# Mutating a nanobody against an Armatimonas DsbC/DsbD-like protein

The target is a DsbC/DsbD-like thiol-disulfide interchange protein from Armatimonas.

Target sequence: MYSNYEDFTIMWIRTAALAALVSSLASAAPAQAPKLPGFFAAAKATVAPVSVKAGAKATLTVTITMAPGFHIYDPKPGDEFAIPSEVTPTKVAGVTYGKAVWPAPTLHEKTRIHEGTITVTVPITLAKTVKPGTLKLGAAVKAQGCNATGCLPPETVQLSAPLTVSK

Starting nanobody, numbered sequentially: QVQLQESGGGLVQPGGSLRLSCTASESISSLFAIGWYRQISGKERELVARISGDGTKIDYSDSVKGRFTITRDNTKNTVYLQMNSLKRGDTAVYYCNAAKYVGDYLPFIWGQGTQVTVSS

Structure prediction before any mutation:
């Protein structure tokens, strides 16, 4: 069953090359994996470089776009009534993460918030003993989104960010 | 649903004082927070002061610290905003605001607003 698909894949590639020339007409809905809370319009995690050797460094980047009218709180909101946001990288053997780096927040009165689109970066260091292959990296994003009418429940979003370890 | 009723607004000269009252339809201690926001003409609504339902947390905007005091009377389900040393820039509609959990959701509940005008 799988082998028949691979044979048709070679022939499909030739046919898909002709179909790919017309794919500009198709609005490719992103096959977005995670179910997003109502206060996020988009969220994704990436790693750069996408391929590194054991012992190398890389950067995990979490990109979050708030739904219109919503904000989330900085990890240090300066407001006892606020639920701080958190980015927690996925634990993987042989992978060491540095501290998450958040952009400068917007100060609304005394409360530090984030709105619009933000990026949070996390340094990555691979142990020299990591085997070649694909590491399933990623991050959990914990946040609560609020707008003028109230706050939605706090939620945690799981994001995937694979990293290839080359020989 | 919690209902809020404000009173105590009015016209006052600069340097004067007013006390606003907000009465909730249920116990203050059942709320996550209750307090005051204001809307200065042409601006977005902004926090003035709020107090947690258990009374352990109090927040003031920097623009009112030292001049305004929020207090509560749990026997009357009422919070007060004592406004001293009023300035022309304090002219606004003042809204009582409460937040109360409904499950995990934390809706904001608003009063009707009361006008404070600081003018000679």
């Amino acid at each position: 069953m799988y082998s028949n698909y691979e044979d048709f894949t070679i022939m499909w590639i030739r046919t898909a090359a002709l179909a790919a020339l017309v794919s500009s007409l198709a609005s490719a809905a992103p096959a977005q994996a995670p179910k997003l809370p109502g206060f996020f319009a988009a969220a994704k995690a990436t790693v750069a470089p996408v391929s590194v050797k054991a012992g190398a460094k890389a950067t995990l980047t979490v990109t979050i776009t708030m739904a219109p009218g919503f904000h989330i709180y900085d990890p240090k909101p300066g407001d006892e009534f606020a639920i701080p946001s958190e980015v927690t990288p996925t634990k993987v053997a042989g992978v060491t993460y540095g501290k998450a780096v958040w952009p400068a927040p917007t100060l609304h009165e005394k409360t530090r918030i984030h709105e619009g689109t933000i990026t949070v970066t996390v340094p990555i260091t691979l142990a020299k003993t990591v085997k070649p292959g694909t590491l399933k990296l990623g991050a959990a994003v914990k946040a609560q989104g609020c707008n003028a009418t109230g706050c939605l429940p706090p939620e945690t979003v799981q994001l995937s960010a694979p990293l290839t370890v080359s020989k | 649903q919690v209902q809020l009723q404000e009173s105590g607004g009015g016209l006052v000269q600069p340097g004067g004082s007013l006390r606003l009252s907000c009465t909730a339809s249920e116990s203050i201690s059942s709320l996550f927070a209750i307090g005051w926001y204001r809307q200065i003409s042409g601006k977005e609504r902004e926090l003035v002061a709020r107090i947690s339902g258990d009374g352990t947390k109090i927040d003031y905007s920097d623009s009112v610290k030292g001049r305004f005091t929020i207090t509560r009377d749990n026997t009357k389900n009422t919070v007060y905003l004592q406004m001293n040393s009023l300035k022309r820039g304090d002219t606004a509609v003042y809204y009582c605001n409460a937040a109360k959990y409904v499950g995990d959701y934390l809706p904001f509940i608003w009063g009707q607003g009361t006008q404070v005008t600081v003018s000679s």

Every structure here is computed, as is every judgment that a mutation strengthens, weakens or preserves binding; nothing is measured.

## A33→Y and D104→E

The binder's A33, in CDR1, rests against target F81, and its D104, in CDR3, against target P153. The predicted call for A33→Y with D104→E: better.

Both new residues keep those partners. Tyrosine may offer F81 more surface, and glutamate reaches farther than aspartate, but their effects can't be separated. This candidate becomes the running best.

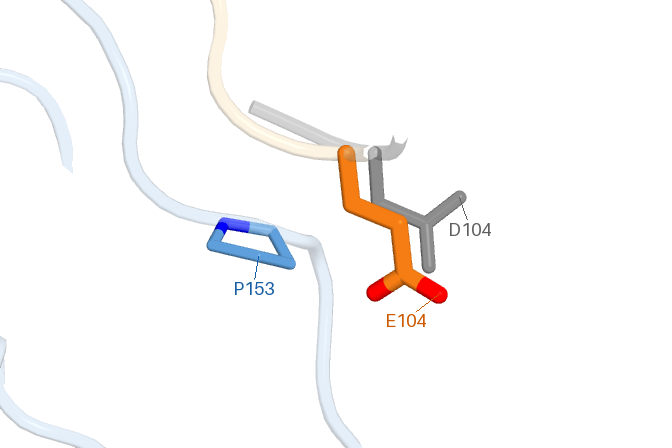
D104→E beside target P153, with the old side chain gray, the new one orange and target residues blue. Dashes in these pictures mark polar contacts in a single prediction; some don't hold up in repeat predictions, and the text doesn't count them.

## Y33→S and Y105→F

Binder Y33 touches target F81, while Y105 in CDR3 lies against target C151 and L152. Carrying Y33→S and Y105→F, the binder is predicted to bind more weakly than the running best.

The pose shifts. S33 still meets F81, F105 sits against target L152 and P153, and binder F108 loses target C151. Either mutation could be responsible, and neither is kept.

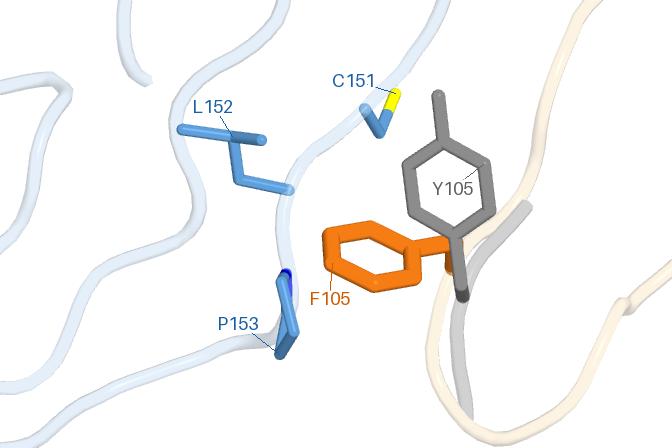
Y105→F near target C151, L152 and P153, with the old binder laid onto the new pose.

## Y101→G and Y105→R

In CDR3, Y101 only grazes target Q144, and Y105 contacts target C151 and L152. Set against the running best, Y101→G with Y105→R underperforms badly in the prediction.

No reliable pose emerges. Glycine may loosen the loop, or arginine's charge may suit its nonpolar neighbors poorly. Both are dropped.

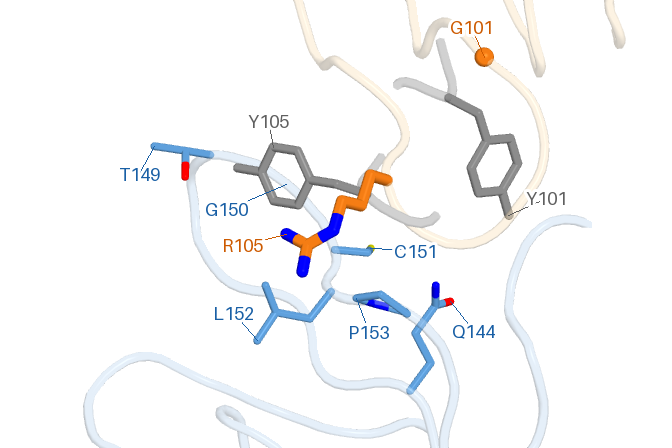
Y105→R and Y101→G laid onto the earlier pose, with target Q144 and T149 through P153.

## S52→V and P107→S

Binder S52, in CDR2, sits against target F81, and P107 in CDR3 brushes target T149 and G150. Honestly, the modelled S52→V, P107→S mutant looks like a big step backward.

Its placement is too uncertain to read contacts from. Branched valine might crowd F81, or serine might change the shape of CDR3. The running best stands.

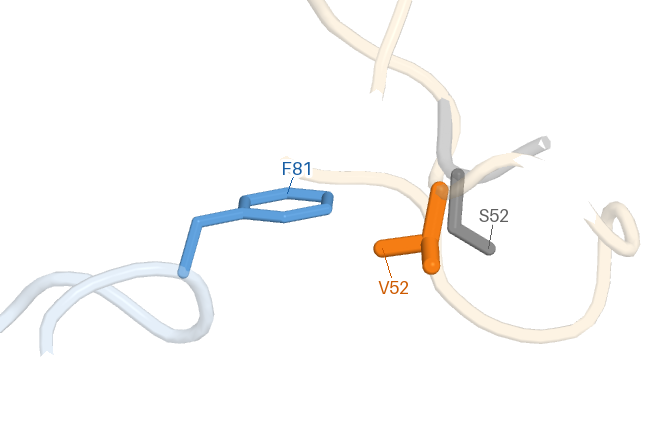
S52→V beside target F81, laid onto the earlier pose.

## Y105→F and P107→A

Binder Y105 leans on target C151 and L152, while P107 hardly reaches target T149 and G150. The computed verdict on Y105→F with P107→A: strongly stabilizing for binding.

F105 now spans target T149, G150, C151 and L152, while A107 stays peripheral. In the binder framework, E44 meets target H108 and R45 forms a salt bridge with target E109, though Y60 loses a backbone hydrogen bond to target K110.

Y105→F did not give this broad contact when paired with Y33→S, so context seems to matter. Perhaps removing proline lets the less polar ring settle in. Both mutations join the running best.

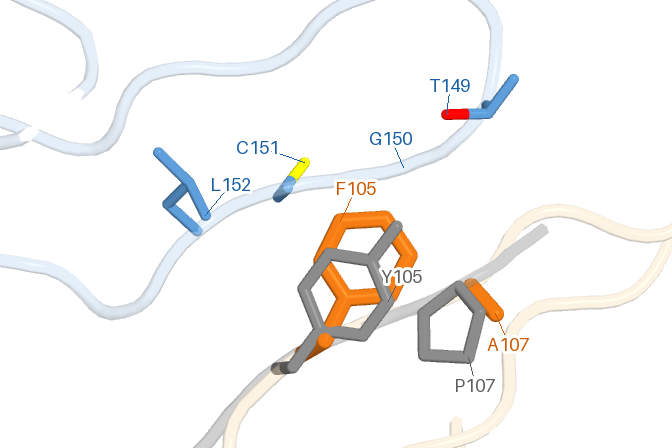
Y105→F and P107→A alongside target T149, G150, C151 and L152.

## Y33→S and D54→S

Binder Y33 contacts target F81, whereas D54 in CDR2 has no stable partner. Under Y33→S and D54→S, predicted affinity goes down.

S33 still touches F81 and S54 stays unengaged, but binder E44 and R45 lose their contacts with target H108 and E109. Both candidates with serine at 33 fall behind, which suggests the ring matters, though neither isolates it. Both mutations are discarded.

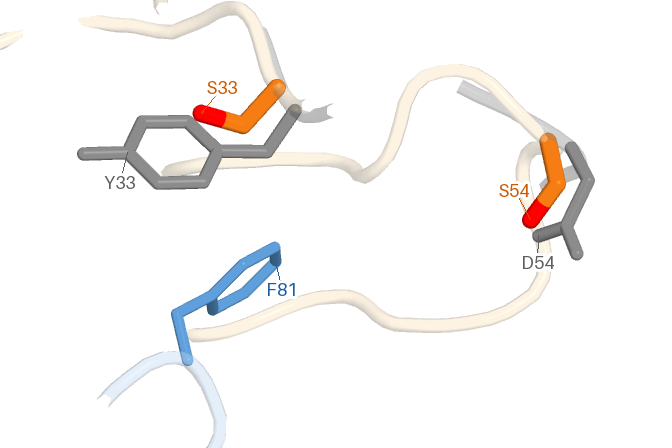
Y33→S and D54→S, with target F81.

## Y33→H and R50→F

Binder Y33 and R50, the latter in CDR2, both touch target F81, and R50 also makes a salt bridge with target D79. For Y33→H with R50→F, the computed call is much worse.

The complex has no dependable pose. Phenylalanine cannot pair with D79's negative charge, a plausible cause, although histidine may contribute. Neither carries forward.

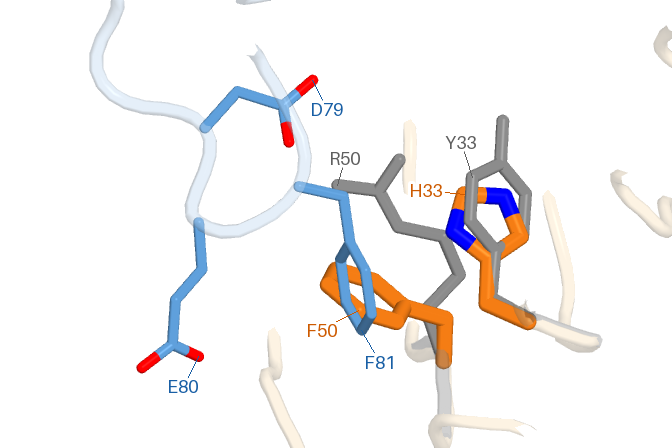
R50→F and Y33→H laid onto the earlier pose, near target D79, E80 and F81.

## F105→Y and L106→I

Binder F105 covers target T149 through L152. Next door, L106 rests on target C151 and shares a backbone hydrogen bond with it. With F105→Y and L106→I, the modelled interaction is weaker than the running best's.

Y105 only skims C151 and L152, and I106 keeps the hydrogen bond but loses the packing. Binder E44 also lets go of target H108. The added hydroxyl or isoleucine's branching may spoil the fit, and the pair is set aside.

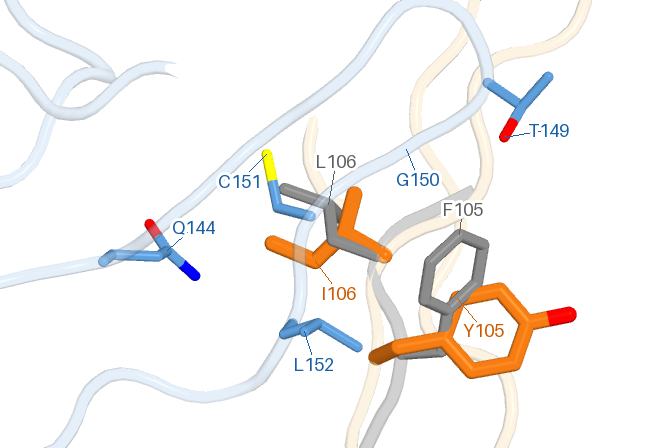
F105→Y and L106→I near target Q144 and T149 through L152.

## D59→N and L106→V

Binder D59, in CDR2, lies near the like-charged target D79, and L106 nestles against target C151. In the prediction, D59→N with L106→V falls far short of the running best.

N59 removes the charge clash and touches target F81. V106 retains only the backbone bond to C151, and binder F105 loses target T149. Like isoleucine, valine branches close to the backbone and may fit poorly here, but D59→N could share the blame. Neither stays.

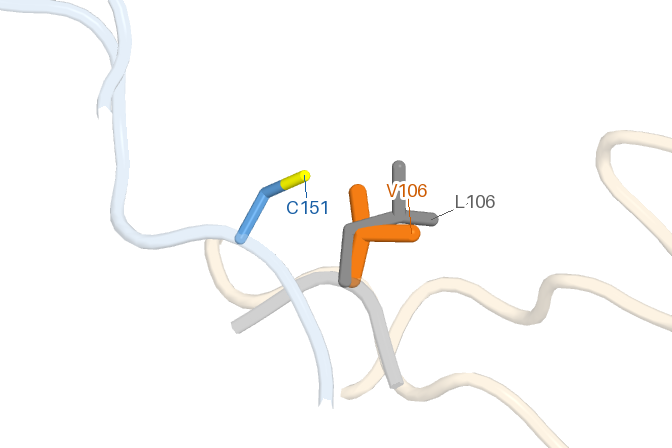
L106→V beside target C151.

## R50→K

Binder R50 pairs with target D79 and presses against target F81. Frankly, the R50→K mutant looks like an improvement in the model.

Lysine preserves both contacts. Binder K57 gains a hydrogen bond to the backbone of target E80, while binder E46 loses a salt bridge with target K110. A slimmer cation may let CDR2 settle more comfortably. This is the new running best.

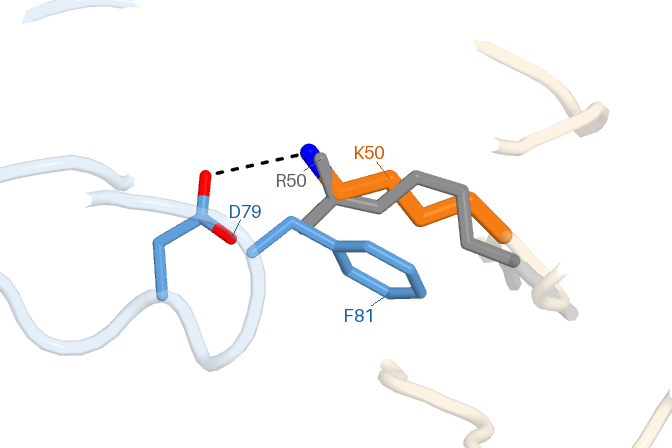
R50→K with target D79 and F81.

## F32→L

In CDR1, F32 lies against target F81. The predicted verdict on F32→L: destabilizing for binding.

Leucine scarcely reaches F81, and binder K57 loses its hydrogen bond to target E80. A flat ring probably meets F81 better than a shorter aliphatic group does, so F32 stays.

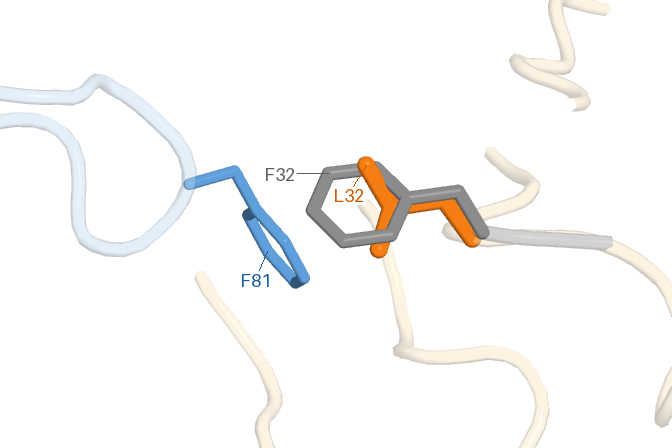
F32→L beside target F81.

## Y33→I and K57→L

Binder Y33 touches target F81. K57, in CDR2, lies along target E80 and F81 and hydrogen-bonds to E80's backbone. Under Y33→I and K57→L, expected affinity drops sharply.

Both replacements still touch F81, but L57 loses E80 entirely. Removing a ring and a positive charge beside an acidic loop could each be costly. Both are rejected.

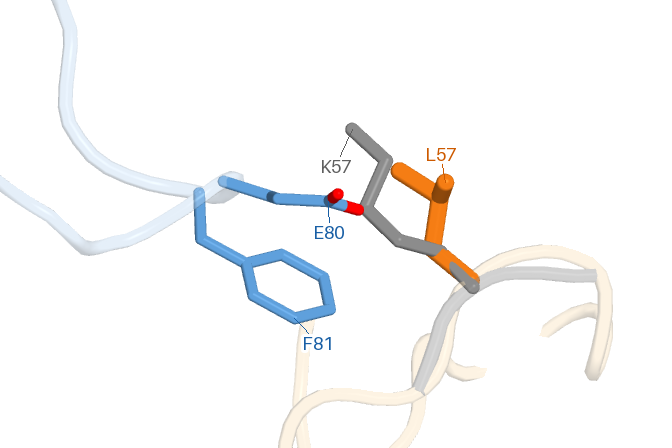
K57→L near target E80 and F81.

## F32→Y

Binder F32 sets its ring against target F81. The computed call on F32→Y: about the same.

Tyrosine keeps that contact and adds a hydrogen bond to F81's backbone, perhaps offset by the cost of taking its hydroxyl out of water. Either ring seems to serve, and the running best keeps F32.

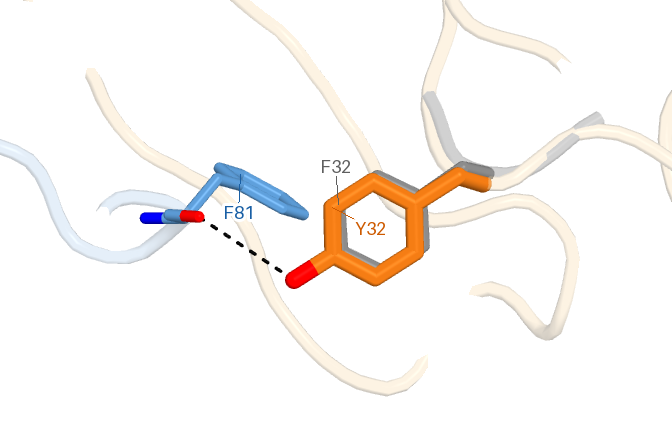
F32→Y beside target F81.

## Y33→L

Binder Y33 also sits against target F81. Carrying Y33→L, the binder is predicted to hold the target less tightly than the running best does.

L33 still contacts F81, but the bond from binder K57 to target E80 disappears. This single mutation suggests that hydrophobic bulk alone cannot replace tyrosine's large ring. Y33 remains.

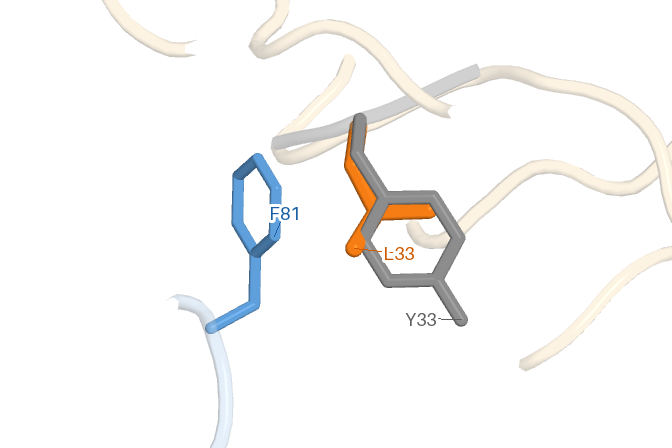
Y33→L beside target F81.

## I58→L

Binder I58, in CDR2, makes only glancing contact with target E80. In predicted standing, I58→L roughly matches the running best.

L58 is just as marginal, and binder E46 picks up a contact with target K110. Binder K57 again loses its bond to E80, so that loss alone may not explain the setbacks with leucine at 32 and 33. The running best is unchanged.

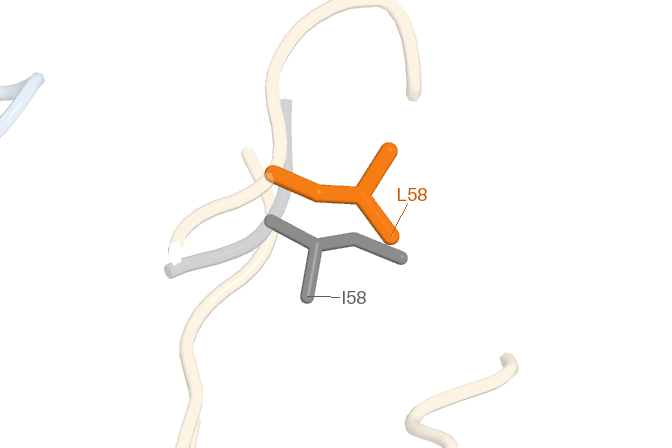
I58→L, with no target residue close enough to draw.

## K57→R and L106→F

Binder K57 contacts target E80 and F81, and L106 holds target C151. Honestly, K57→R with L106→F looks like a major step backward in the prediction.

No trustworthy pose results. Both replacements are bulkier and might crowd their sites, but there are no contacts to show which is at fault. Neither is adopted.

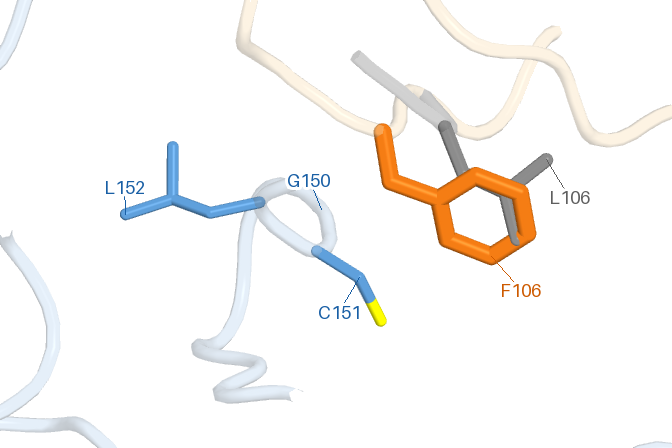
L106→F near target G150, C151 and L152.

## The final design

The best design overall carries A33→Y, R50→K, D104→E, Y105→F and P107→A. It has a confidently modelled interface and is predicted to bind far better than the starting nanobody.

Final sequence: QVQLQESGGGLVQPGGSLRLSCTASESISSLFYIGWYRQISGKERELVAKISGDGTKIDYSDSVKGRFTITRDNTKNTVYLQMNSLKRGDTAVYYCNAAKYVGEFLAFIWGQGTQVTVSS

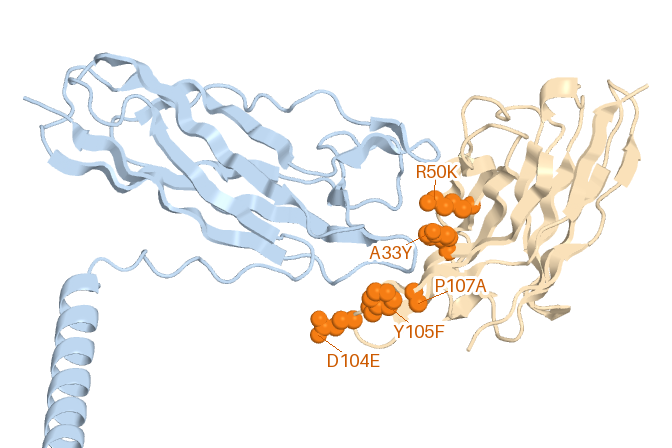
The final complex, with the target pale blue, the binder pale orange and side chains that differ from the start as orange spheres.

## What this target wants

Around target F81, the predictions favor aromatic binder residues: phenylalanine or tyrosine at 32, and tyrosine at 33. Beside target D79 and E80, they favor lysine at binder 50 and, less certainly, at 57.

Along target T149 to L152, they favor binder F105 together with A107, while L106 and F108 supply packing and backbone hydrogen bonds. Binder E104 rests on target P153. In the binder framework, E44 and R45 offer polar and charged partners to target H108 and E109, and binder D59 pairs with target K110.

The predictions argue against leucine at binder 32 or 33. More tentatively, because these changes came in pairs, they disfavor other replacements for Y33, losing the charge at 50 or 57, valine at 52, arginine at 105, and isoleucine, valine or phenylalanine at 106.